User: A serine catches my eye on this target, a carrier domain-containing protein from Pseudomonadota, because carrier domains typically hold their phosphopantetheine arm on a serine in a motif like this one. It sits at one edge of the site we want an antibody Fv to cover.
Target: MNENTVGTHTIDEIILIISEVLQLSDRVRQRMTAETQLLGAVPEFDSMAVVSVITALEEHYGFVIDDDEVEASTFETVGSLVDFVNGKLL
Starting VH and VL: VH: EVKLLESGPGLVAPSESLSITCTISGFSHEIPSVSWIRQPPGKGLEWLGVIYKKGRTKFNSLFKSRLSITRDNSKSQVFLEMDSLQTDDTAMYYCAKTGYFNVLDYWGQGTSVTVSS VL: EIVMTQSPKFMSTSIGDRVNITCKATQNVGYSLTWYQQKPGQSPQALIFLASILFTGVPARFTGSGSGTDFTLTINNVKSEDLADYFCLQALNGLMTFGSGTKLEIK

Predicted complex (target, then binder):
Amino acid sequence: MNENTVGTHTIDEIILIISEVLQLSDRVRQRMTAETQLLGAVPEFDSMAVVSVITALEEHYGFVIDDDEVEASTFETVGSLVDFVNGKLL
Amino acid sequence: EVKLLESGPGLVAPSESLSITCTISGFSHEIPSVSWIRQPPGKGLEWLGVIYKKGRTKFNSLFKSRLSITRDNSKSQVFLEMDSLQTDDTAMYYCAKTGYFNVLDYWGQGTSVTVSS
Amino acid sequence: EIVMTQSPKFMSTSIGDRVNITCKATQNVGYSLTWYQQKPGQSPQALIFLASILFTGVPARFTGSGSGTDFTLTINNVKSEDLADYFCLQALNGLMTFGSGTKLEIK
Repeated sequence: MNENTVGTHTIDEIILIISEVLQLSDRVRQRMTAETQLLGAVPEFDSMAVVSVITALEEHYGFVIDDDEVEASTFETVGSLVDFVNGKLL
Repeated sequence: EVKLLESGPGLVAPSESLSITCTISGFSHEIPSVSWIRQPPGKGLEWLGVIYKKGRTKFNSLFKSRLSITRDNSKSQVFLEMDSLQTDDTAMYYCAKTGYFNVLDYWGQGTSVTVSS
Repeated sequence: EIVMTQSPKFMSTSIGDRVNITCKATQNVGYSLTWYQQKPGQSPQALIFLASILFTGVPARFTGSGSGTDFTLTINNVKSEDLADYFCLQALNGLMTFGSGTKLEIK
């Protein structure tokens, strides 16, 4: 797995995971970027959604996310979540 | 349903040590991360420290020199030790489940500790 | 150390009113802010986490806003069961600090 493939695939994969968990439309999904805000901007991002996203990331990537690894900053944007996942994959 | 129950000595003499046990039940897999919080009578809440699932601890700097927090996963228990108690350490002591984002989502009912000669 | 300052310390209000309780942090804590309610004789309960996300089972008349250093808990249409102490908690990097607390009384 090369660095470009991991980085490119990771953001697209995370956008897809977020969209499926939050049941977002294809229009919303296709406009998401690394700068897209999650906290304070997406009404579907509620307490159940946060747990569901964490679970989906664990299942998709095959890693465990400990409760001391996740900060509010992790979920601020799509990009911050991508950075967190990339850090777990190294 | 997650439940936490504190068990402590009730009365402690000045300059002595405090030991409180938090017993956790209602979990399927492993006991969670746990924080300790106290509330002096008629006053606000003071966070004392946390022990995470993997055993890492963090402490309120005001209490760090006097605190120890440990866990025994086989007994489903977390322990608070505090040294050199004085009368202003009189408080209700709580343990609470520490979830993602350090949210204290389940609390015990608390145990009252009085420091008096 | 991050200090959390709550205002007001005390508030007396009437059923049906809107109430605002604020927390100010001495440094930027991002969205790492949780609001707790403590009814008389009870343990605290979480109301809102990540500054604005309602905890399951919390009435929608509770709302949270803000980020960084300035945070507000709003209670719309106050009810008699809202008589409680309210606390904010910042938890940046797992080092937690409670706000000083706000006592809400119902006239």
What does the starting design do there?

Expert: One caution first: everything here is computed, since a structure prediction model's interface score, not a laboratory assay, decides whether a change counts as better or worse. Residues are numbered straight along each chain.

The serine is the target's S47. VL F49, I53 and T56 meet it, while VL Y31 and L50 cover the target's L39 nearby. Across the site runs an acidic loop, D66 to E71, faced by VH S33, Y52, K54 and R56. Between them, VH Y100 and F101 reach the greasy surface around the target's I54, V50, V70 and F75. This design is our first template.

User: Step one makes four changes: Y52F in CDR-H2, Y100M and F101H in CDR-H3, and F49G in the VL framework. What happens?

Expert: The set is predicted to diminish binding greatly, so the template stays. Y52 lay on the target's D68, Y100 on I54, D67 and V70, F101 on V50, V70, E71, A72 and F75, and F49 on S47. The model no longer settles on a pose, so there are no new contacts to read. One likely factor is F101H, which gives up a ring that is both greasy and aromatic in a largely greasy pocket.

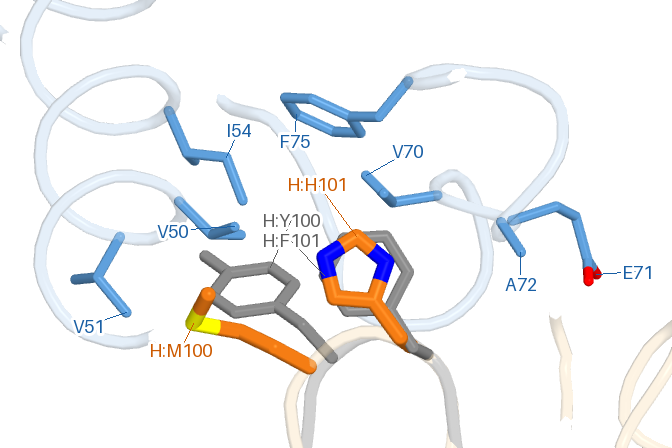
VH Y100M and F101H laid onto the earlier pose, with the old side chains in gray, the new ones in orange and target residues including V50, V70, A72 and F75 in blue. Only one of the repeated predictions is pictured each time, with dashes for its possible hydrogen bonds; the text follows the consensus of the predictions, so the two can differ.

User: Next come S33N in CDR-H1, G99L in CDR-H3, and two VL changes, Y31H in CDR-L1 and L50G in CDR-L2. Better or worse?

Expert: Neither: binding is predicted to stay about the same, and the template is kept. N33 loses the hydrogen bond S33 made to the target's D67, L99 finds no lasting contact, and G50 gives up A72, keeping only a light touch on L39. Against that, H31 stays on L39 and E76 and adds hydrogen bonds to E76, while VH F101 gains L39 and a backbone bond with V70. Perhaps the gains and losses cancel.

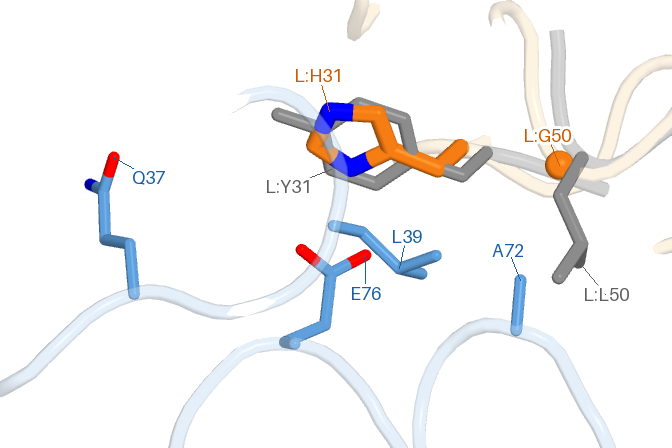
VL Y31H and L50G beside the target's L39, A72 and E76.

User: Now take three changes in CDR-H2, Y52F, K53R and R56S, with G94F in CDR-L3. How does that set fare?

Expert: It is predicted to bind better than the template, and all four changes are carried forward. F52 stays on the target's D68, and R53 still makes only light contact, now with D66 as well as D67. S56 gives up R56's salt bridge with D68, and VL T56 loses its hydrogen bond to S47. The clearest gain is at VL 94: G94 only grazed E71, while F94 lies along D68, E69, V70 and E71. A large ring where there was no side chain may well help, though the four were not tested apart.

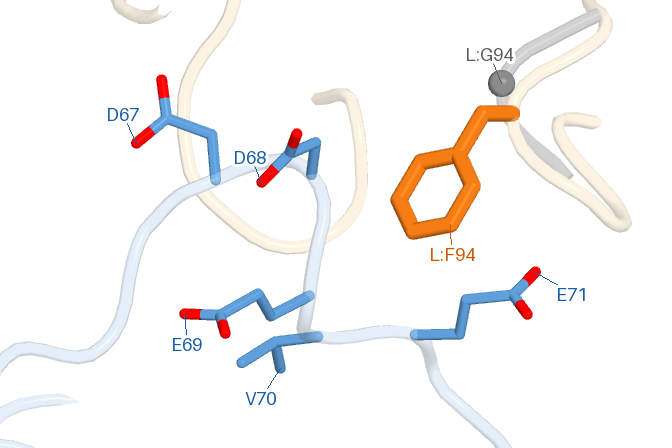
VL G94F beside the target's D68, E69, V70 and E71.

User: On that new template, step four tries F52G in CDR-H2, F101Y in CDR-H3, I53P in CDR-L2 and N93Q in CDR-L3. What is the prediction?

Expert: This step is predicted to diminish binding by a large margin; the template holds. F52 covered the target's D68, F101 filled the greasy pocket and now reached I54 too, I53 sat on D46 and S47, and N93 hydrogen-bonded to E71 through its backbone. The variant has no reliable pose. F52G removes a whole aromatic side chain, which plausibly hurts, but the blame can't be divided.

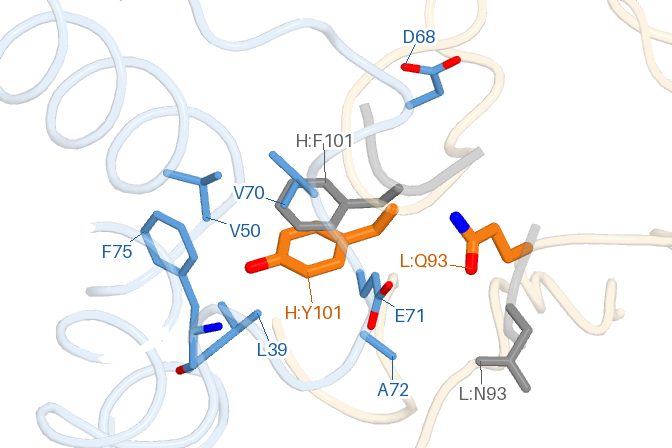
VH F101Y and VL N93Q near the target's V50, V70, E71, A72 and F75.

User: What about a pair, Y100F in CDR-H3 and Y31S in CDR-L1?

Expert: The pair is predicted to bind far worse, and the template is unchanged. Y100 rested on the target's I54, I65, D67 and V70, and its side chain hydrogen-bonded to the backbone of I65. Y31 lay on L39, G40 and E76. Again the prediction offers no dependable pose. Phenylalanine lacks tyrosine's hydroxyl, so F100 cannot make that side-chain bond; this probably matters, but Y31S is lost in the same step.

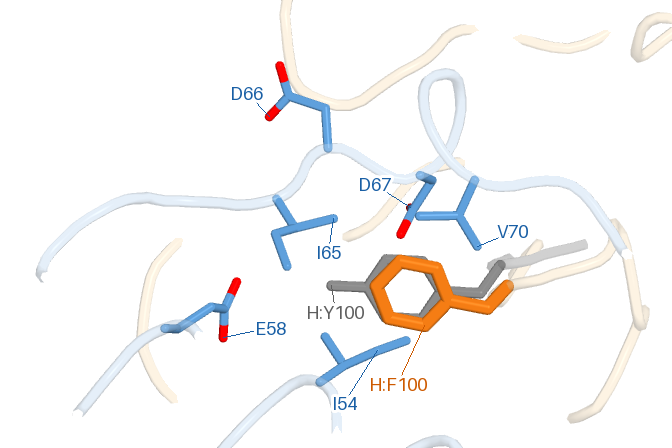
VH Y100F beside the target's I54, I65, D67 and V70.

User: Step six changes R53N and K54N in CDR-H2, I53V in CDR-L2 and N93K in CDR-L3. Where does it land?

Expert: Binding is predicted to drop sharply, so none of these is kept. N53 touches the target's D66 and D67 as lightly as R53 did. N54 swaps K54's salt bridge with D66 for a hydrogen bond to D68, V53 keeps D46 but lets go of S47, and K93 loses the backbone bond to E71. Some hydrogen bonds appear, from VH S56 to D68 and VL T56 to S47, yet they don't make up for the rest. Removing two positive charges facing an acidic loop is a likely cost.

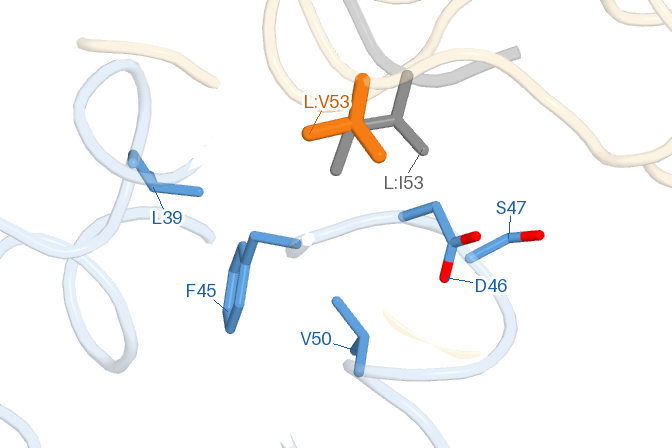
VL I53V beside the target's F45, D46 and S47.

User: And S56Y in CDR-H2 with L92Y in CDR-L3?

Expert: Much worse, by the prediction: the two changes diminish binding heavily, and the template stays. S56 brushed the target's D68, whereas Y56 finds no lasting partner. Y92 grazes E71 just as L92 did, and VL F94 slips off V70. Tyrosine's extra bulk may be awkward at one or both positions, but these modest contact losses don't fully explain so large a fall.

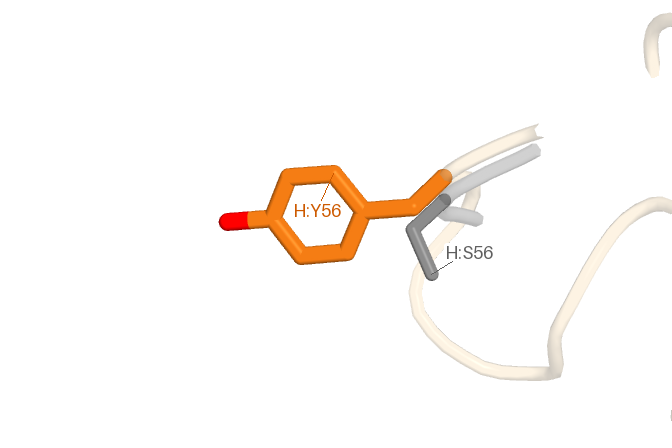
VH S56Y with the old binder laid onto the new pose, where no target residue lies close enough to be drawn.

User: Let me ask about G99T in CDR-H3 together with L50Q and I53T in CDR-L2 and N93L in CDR-L3.

Expert: That combination is predicted to diminish binding greatly, and the template remains. G99 had only a slight contact with the target's D67, L50 covered L39 and A72, I53 sat on D46 and S47, and N93 held E71 through its backbone. No trustworthy pose emerges to show what replaces them. L50Q sets a polar side chain against greasy L39 and A72, a plausible part of the problem.

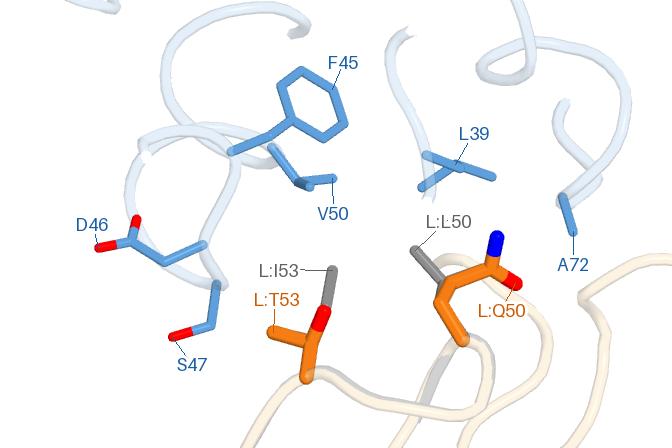
VL L50Q and I53T laid onto the earlier pose, near the target's L39, D46, S47 and A72.

User: Then G99A in CDR-H3 with L50W in CDR-L2?

Expert: These two are predicted to bind far worse than the template, which is kept. The old contacts were G99's slight one with the target's D67 and L50's broader one with L39 and A72. The model can't place the variant with confidence. Tryptophan is much larger than leucine, so crowding at VL 50 is a fair guess, though G99A came with it.

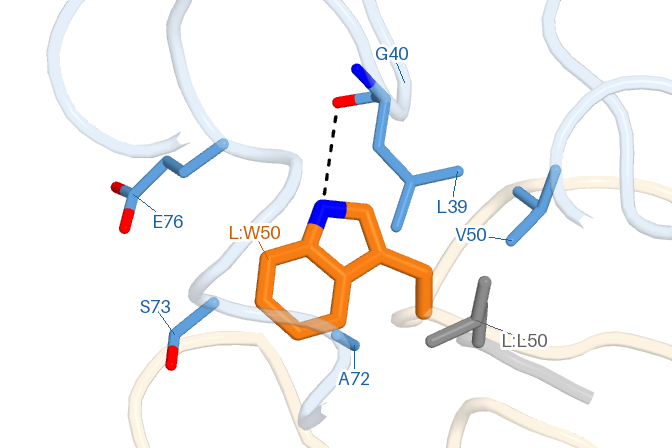
VL L50W near the target's L39, V50, A72 and E76.

User: Step ten has F101I in CDR-H3, Y31D and S32G in CDR-L1, and F94I in CDR-L3. How does it do?

Expert: Poorly: it is predicted to diminish binding by a wide margin, and the template survives. F101, Y31 and F94 all had broad contacts, with the greasy pocket, with the target's L39, G40 and E76, and with D68 to E71 respectively; S32 only brushed A72. The pose is lost here too. Y31D places a negative charge near the target's own negative E76, which likely repels, but three aromatic rings also go at once.

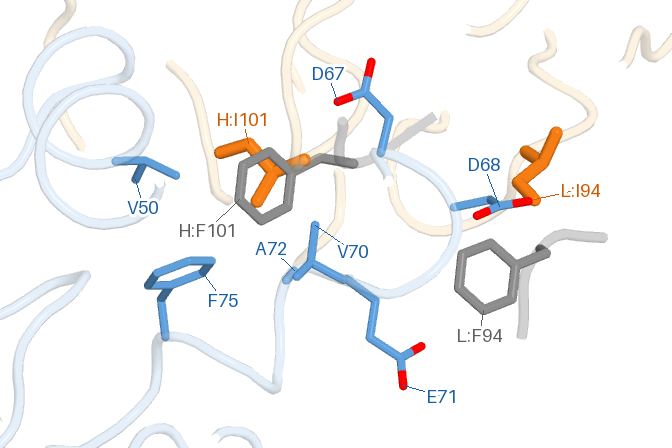
VH F101I and VL F94I near the target's V50, D68, V70, E71 and F75.

User: Now S56K in CDR-H2 and N102S in CDR-H3.

Expert: This pair is predicted to boost binding, and both changes join the template. S56 merely brushed the target's D68; K56 lies against it and forms a salt bridge. Position 102 has no lasting target contact before or after. Opposite charges meeting at D68 is the natural inference, although K56 was not tried without S102.

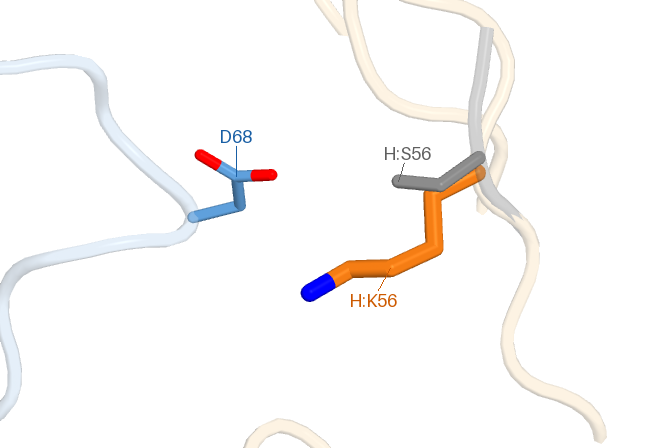
VH S56K beside the target's D68.

User: From there, Y31R in CDR-L1 and F49E in the VL framework?

Expert: Binding is predicted to be much weaker, so the template does not move. Y31 rested on the target's L39 and E76; R31 makes only faint contact with L39, G40 and A72. E49 stays on S47 and adds a hydrogen bond, and VL I53 gains L39, but VH F101 loses I54. Despite its positive charge, R31 makes no lasting contact with E76, so losing tyrosine's ring there may be what counts.

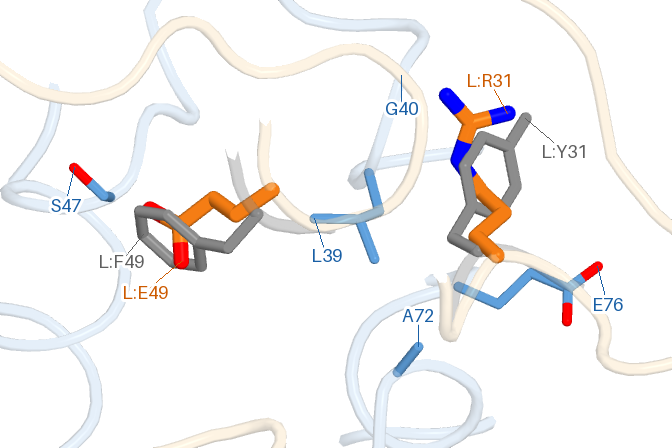
VL Y31R and F49E near the target's L39, S47, A72 and E76.

User: Step thirteen: T98D in CDR-H3, G30H in CDR-L1, and N93K and F94N in CDR-L3. What do the predictions say?

Expert: They say this set binds far worse, leaving the template as it was. T98 lightly touched the target's D67 and G30 lightly touched E76; N93 made its backbone bond to E71, and F94 spanned D68 to E71. No firm pose comes back. T98D brings a negative charge to a spot beside D67, and repulsion is a reasonable suspicion, with the loss of F94's ring as another.

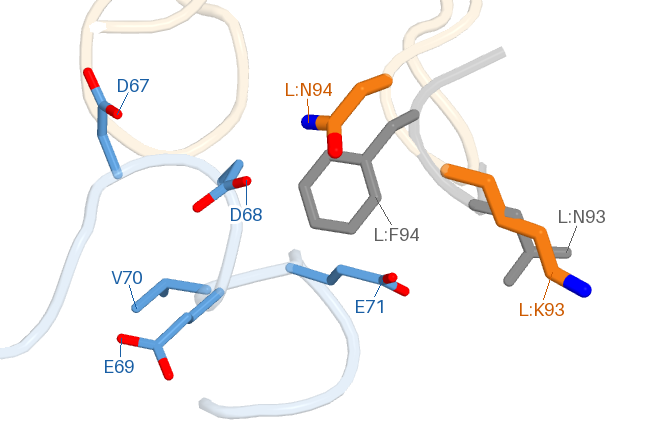
VL N93K and F94N beside the target's D68, E69, V70 and E71.

User: How about F52L in CDR-H2, G99F in CDR-H3, and Y31V and S32G in CDR-L1?

Expert: Another large predicted loss of binding, and the template is retained. L52 still lies on the target's D68, and F99 finds V50 and V51. But V31 keeps only a trace of contact, with A72, where Y31 had L39 and E76, and G32 has none. VH Y100 leaves I65 and F101 leaves I54. Valine is probably too small to replace the tyrosine, though the shifts elsewhere may matter as much.

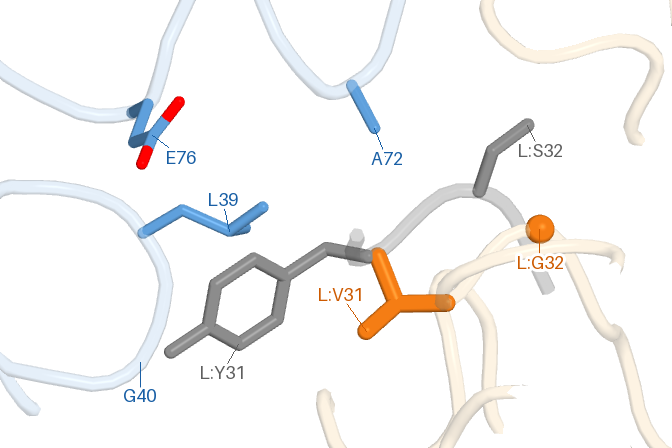
VL Y31V and S32G near the target's L39, G40, A72 and E76.

User: Four VL changes next: Y31H in CDR-L1, F49L in the framework, and L92N and F94Y in CDR-L3.

Expert: Together they are predicted to diminish binding strongly, so the template stands. Yet many contacts survive: H31 keeps the target's L39 and hydrogen-bonds to E76, L49 stays on S47, and N92 grazes E71 as before. Y94 hydrogen-bonds to the backbone of D68 and V70 but no longer covers E69 or V70 as F94 did. That loss looks too small for such a fall, so the contacts leave this result largely unexplained.

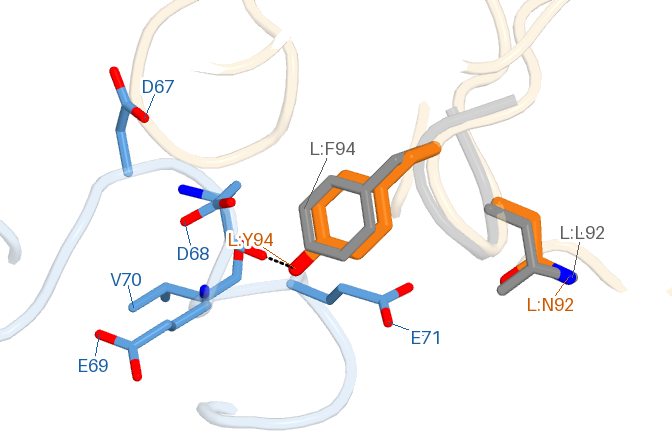
VL L92N and F94Y beside the target's D68, E69, V70 and E71.

User: And S33E in CDR-H1, G99A in CDR-H3, and Y31V and S32T in CDR-L1?

Expert: It is predicted to bind far worse, and nothing is carried forward. S33 hydrogen-bonded to the target's D67, G99 touched the same residue lightly, Y31 lay on L39 and E76, and S32 brushed A72. The variant's pose is too uncertain to compare. S33E turns a negative charge toward the negative D67, which is likely unfavorable, but Y31V is a second suspect.

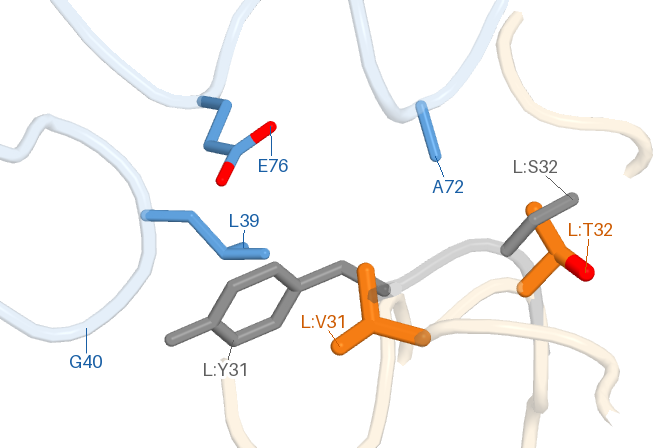
VL Y31V and S32T near the target's L39, G40, A72 and E76.

User: Step seventeen sets T57K in CDR-H2, Y31F in CDR-L1, and I53L and L54I in CDR-L2. What comes of it?

Expert: This set is predicted to bind better than the template, and all four changes are adopted. F31 keeps the target's L39 and E76 and adds G40. L53 holds D46 and S47 but drops F45, while I54 now bonds to S47 through its backbone. VH F52 extends onto D67, and K57 meets nothing lasting. F31 keeps the aromatic ring, which fits its holding those contacts, but the gain belongs to the set.

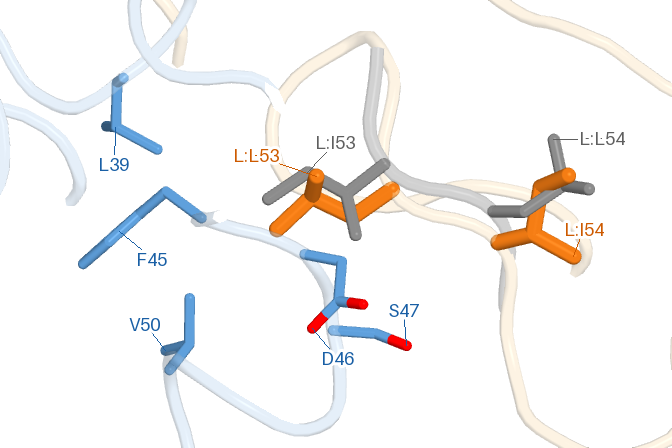
VL I53L and L54I near the target's F45, D46 and S47.

User: On the updated template, try F52Y in CDR-H2, Y100R in CDR-H3, F31K in CDR-L1 and L53I in CDR-L2.

Expert: These are predicted to bind worse, a plain loss though not among the largest, and the template keeps its place. Y52 and I53 hold the same target residues as before. R100 forms a salt bridge with E58 and still bonds to the backbone of I65, but it no longer lies on I65, D66 or D67 and loses its backbone bond to D67. K31 keeps L39 but not G40 or E76. Swapping two aromatic rings for long charged chains probably costs more contact than it gains.

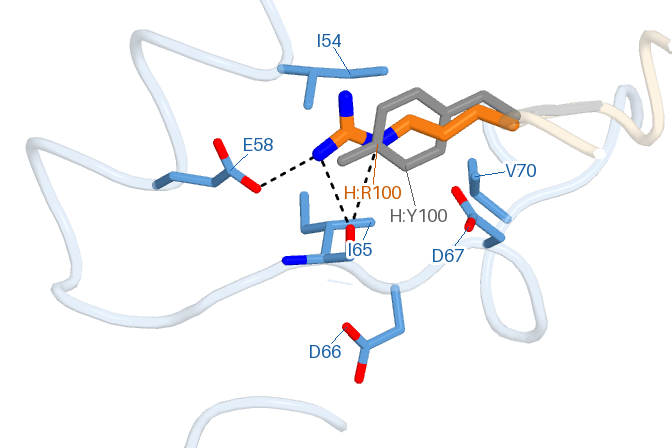
VH Y100R beside the target's I54, E58, I65, D66 and D67.

User: So which design is the overall best, and what does this target want from a binder?

Expert: The best is the template from step seventeen, predicted to bind far better than the starting design.
Final VH and VL: VH: EVKLLESGPGLVAPSESLSITCTISGFSHEIPSVSWIRQPPGKGLEWLGVIFRKGKKKFNSLFKSRLSITRDNSKSQVFLEMDSLQTDDTAMYYCAKTGYFSVLDYWGQGTSVTVSS VL: EIVMTQSPKFMSTSIGDRVNITCKATQNVGFSLTWYQQKPGQSPQALIFLASLIFTGVPARFTGSGSGTDFTLTINNVKSEDLADYFCLQALNFLMTFGSGTKLEIK

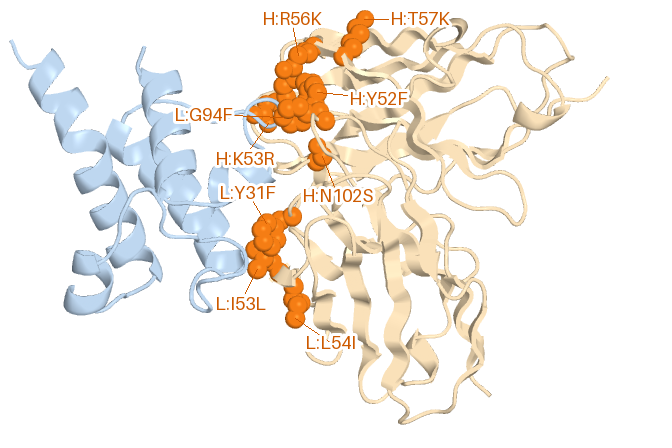
The whole final complex, with the target in pale blue, the binder in pale orange and the side chains that differ from the start as orange spheres.

Most changes were tested in groups, so these lessons are leanings in the predictions, not proofs.

At the center, they favor aromatic rings in CDR-H3: Y100 over the target's I54, I65 and V70, and F101 in the pocket of V50, V70, A72 and F75. Every replacement tried at either position came in a set that lost.

Facing the acidic loop, they favor positive charge in CDR-H2. In the final model R53 and K54 form salt bridges there, and K56 lies on D68. An aromatic residue at VH 52 suits D67 and D68, with F52 in the best design. Negative charge is best avoided: E33 and D98 in VH, and D31 and E49 in VL, all appear in sets with large predicted losses.

On the VL side, position 31 wants a ring over L39, G40 and E76. F31 is in the best design, and histidine gave one even result and one poor one. F94 along D68 to E71 also looks valuable, as its isoleucine, asparagine and tyrosine replacements all sat in losing sets. Around S47, keep F49, with leucine at 53 and isoleucine at 54. Keep L50 against L39 and A72: glycine there came in an even set, but glutamine and tryptophan came in poor ones. N93, which holds E71 through its backbone, is also best left alone.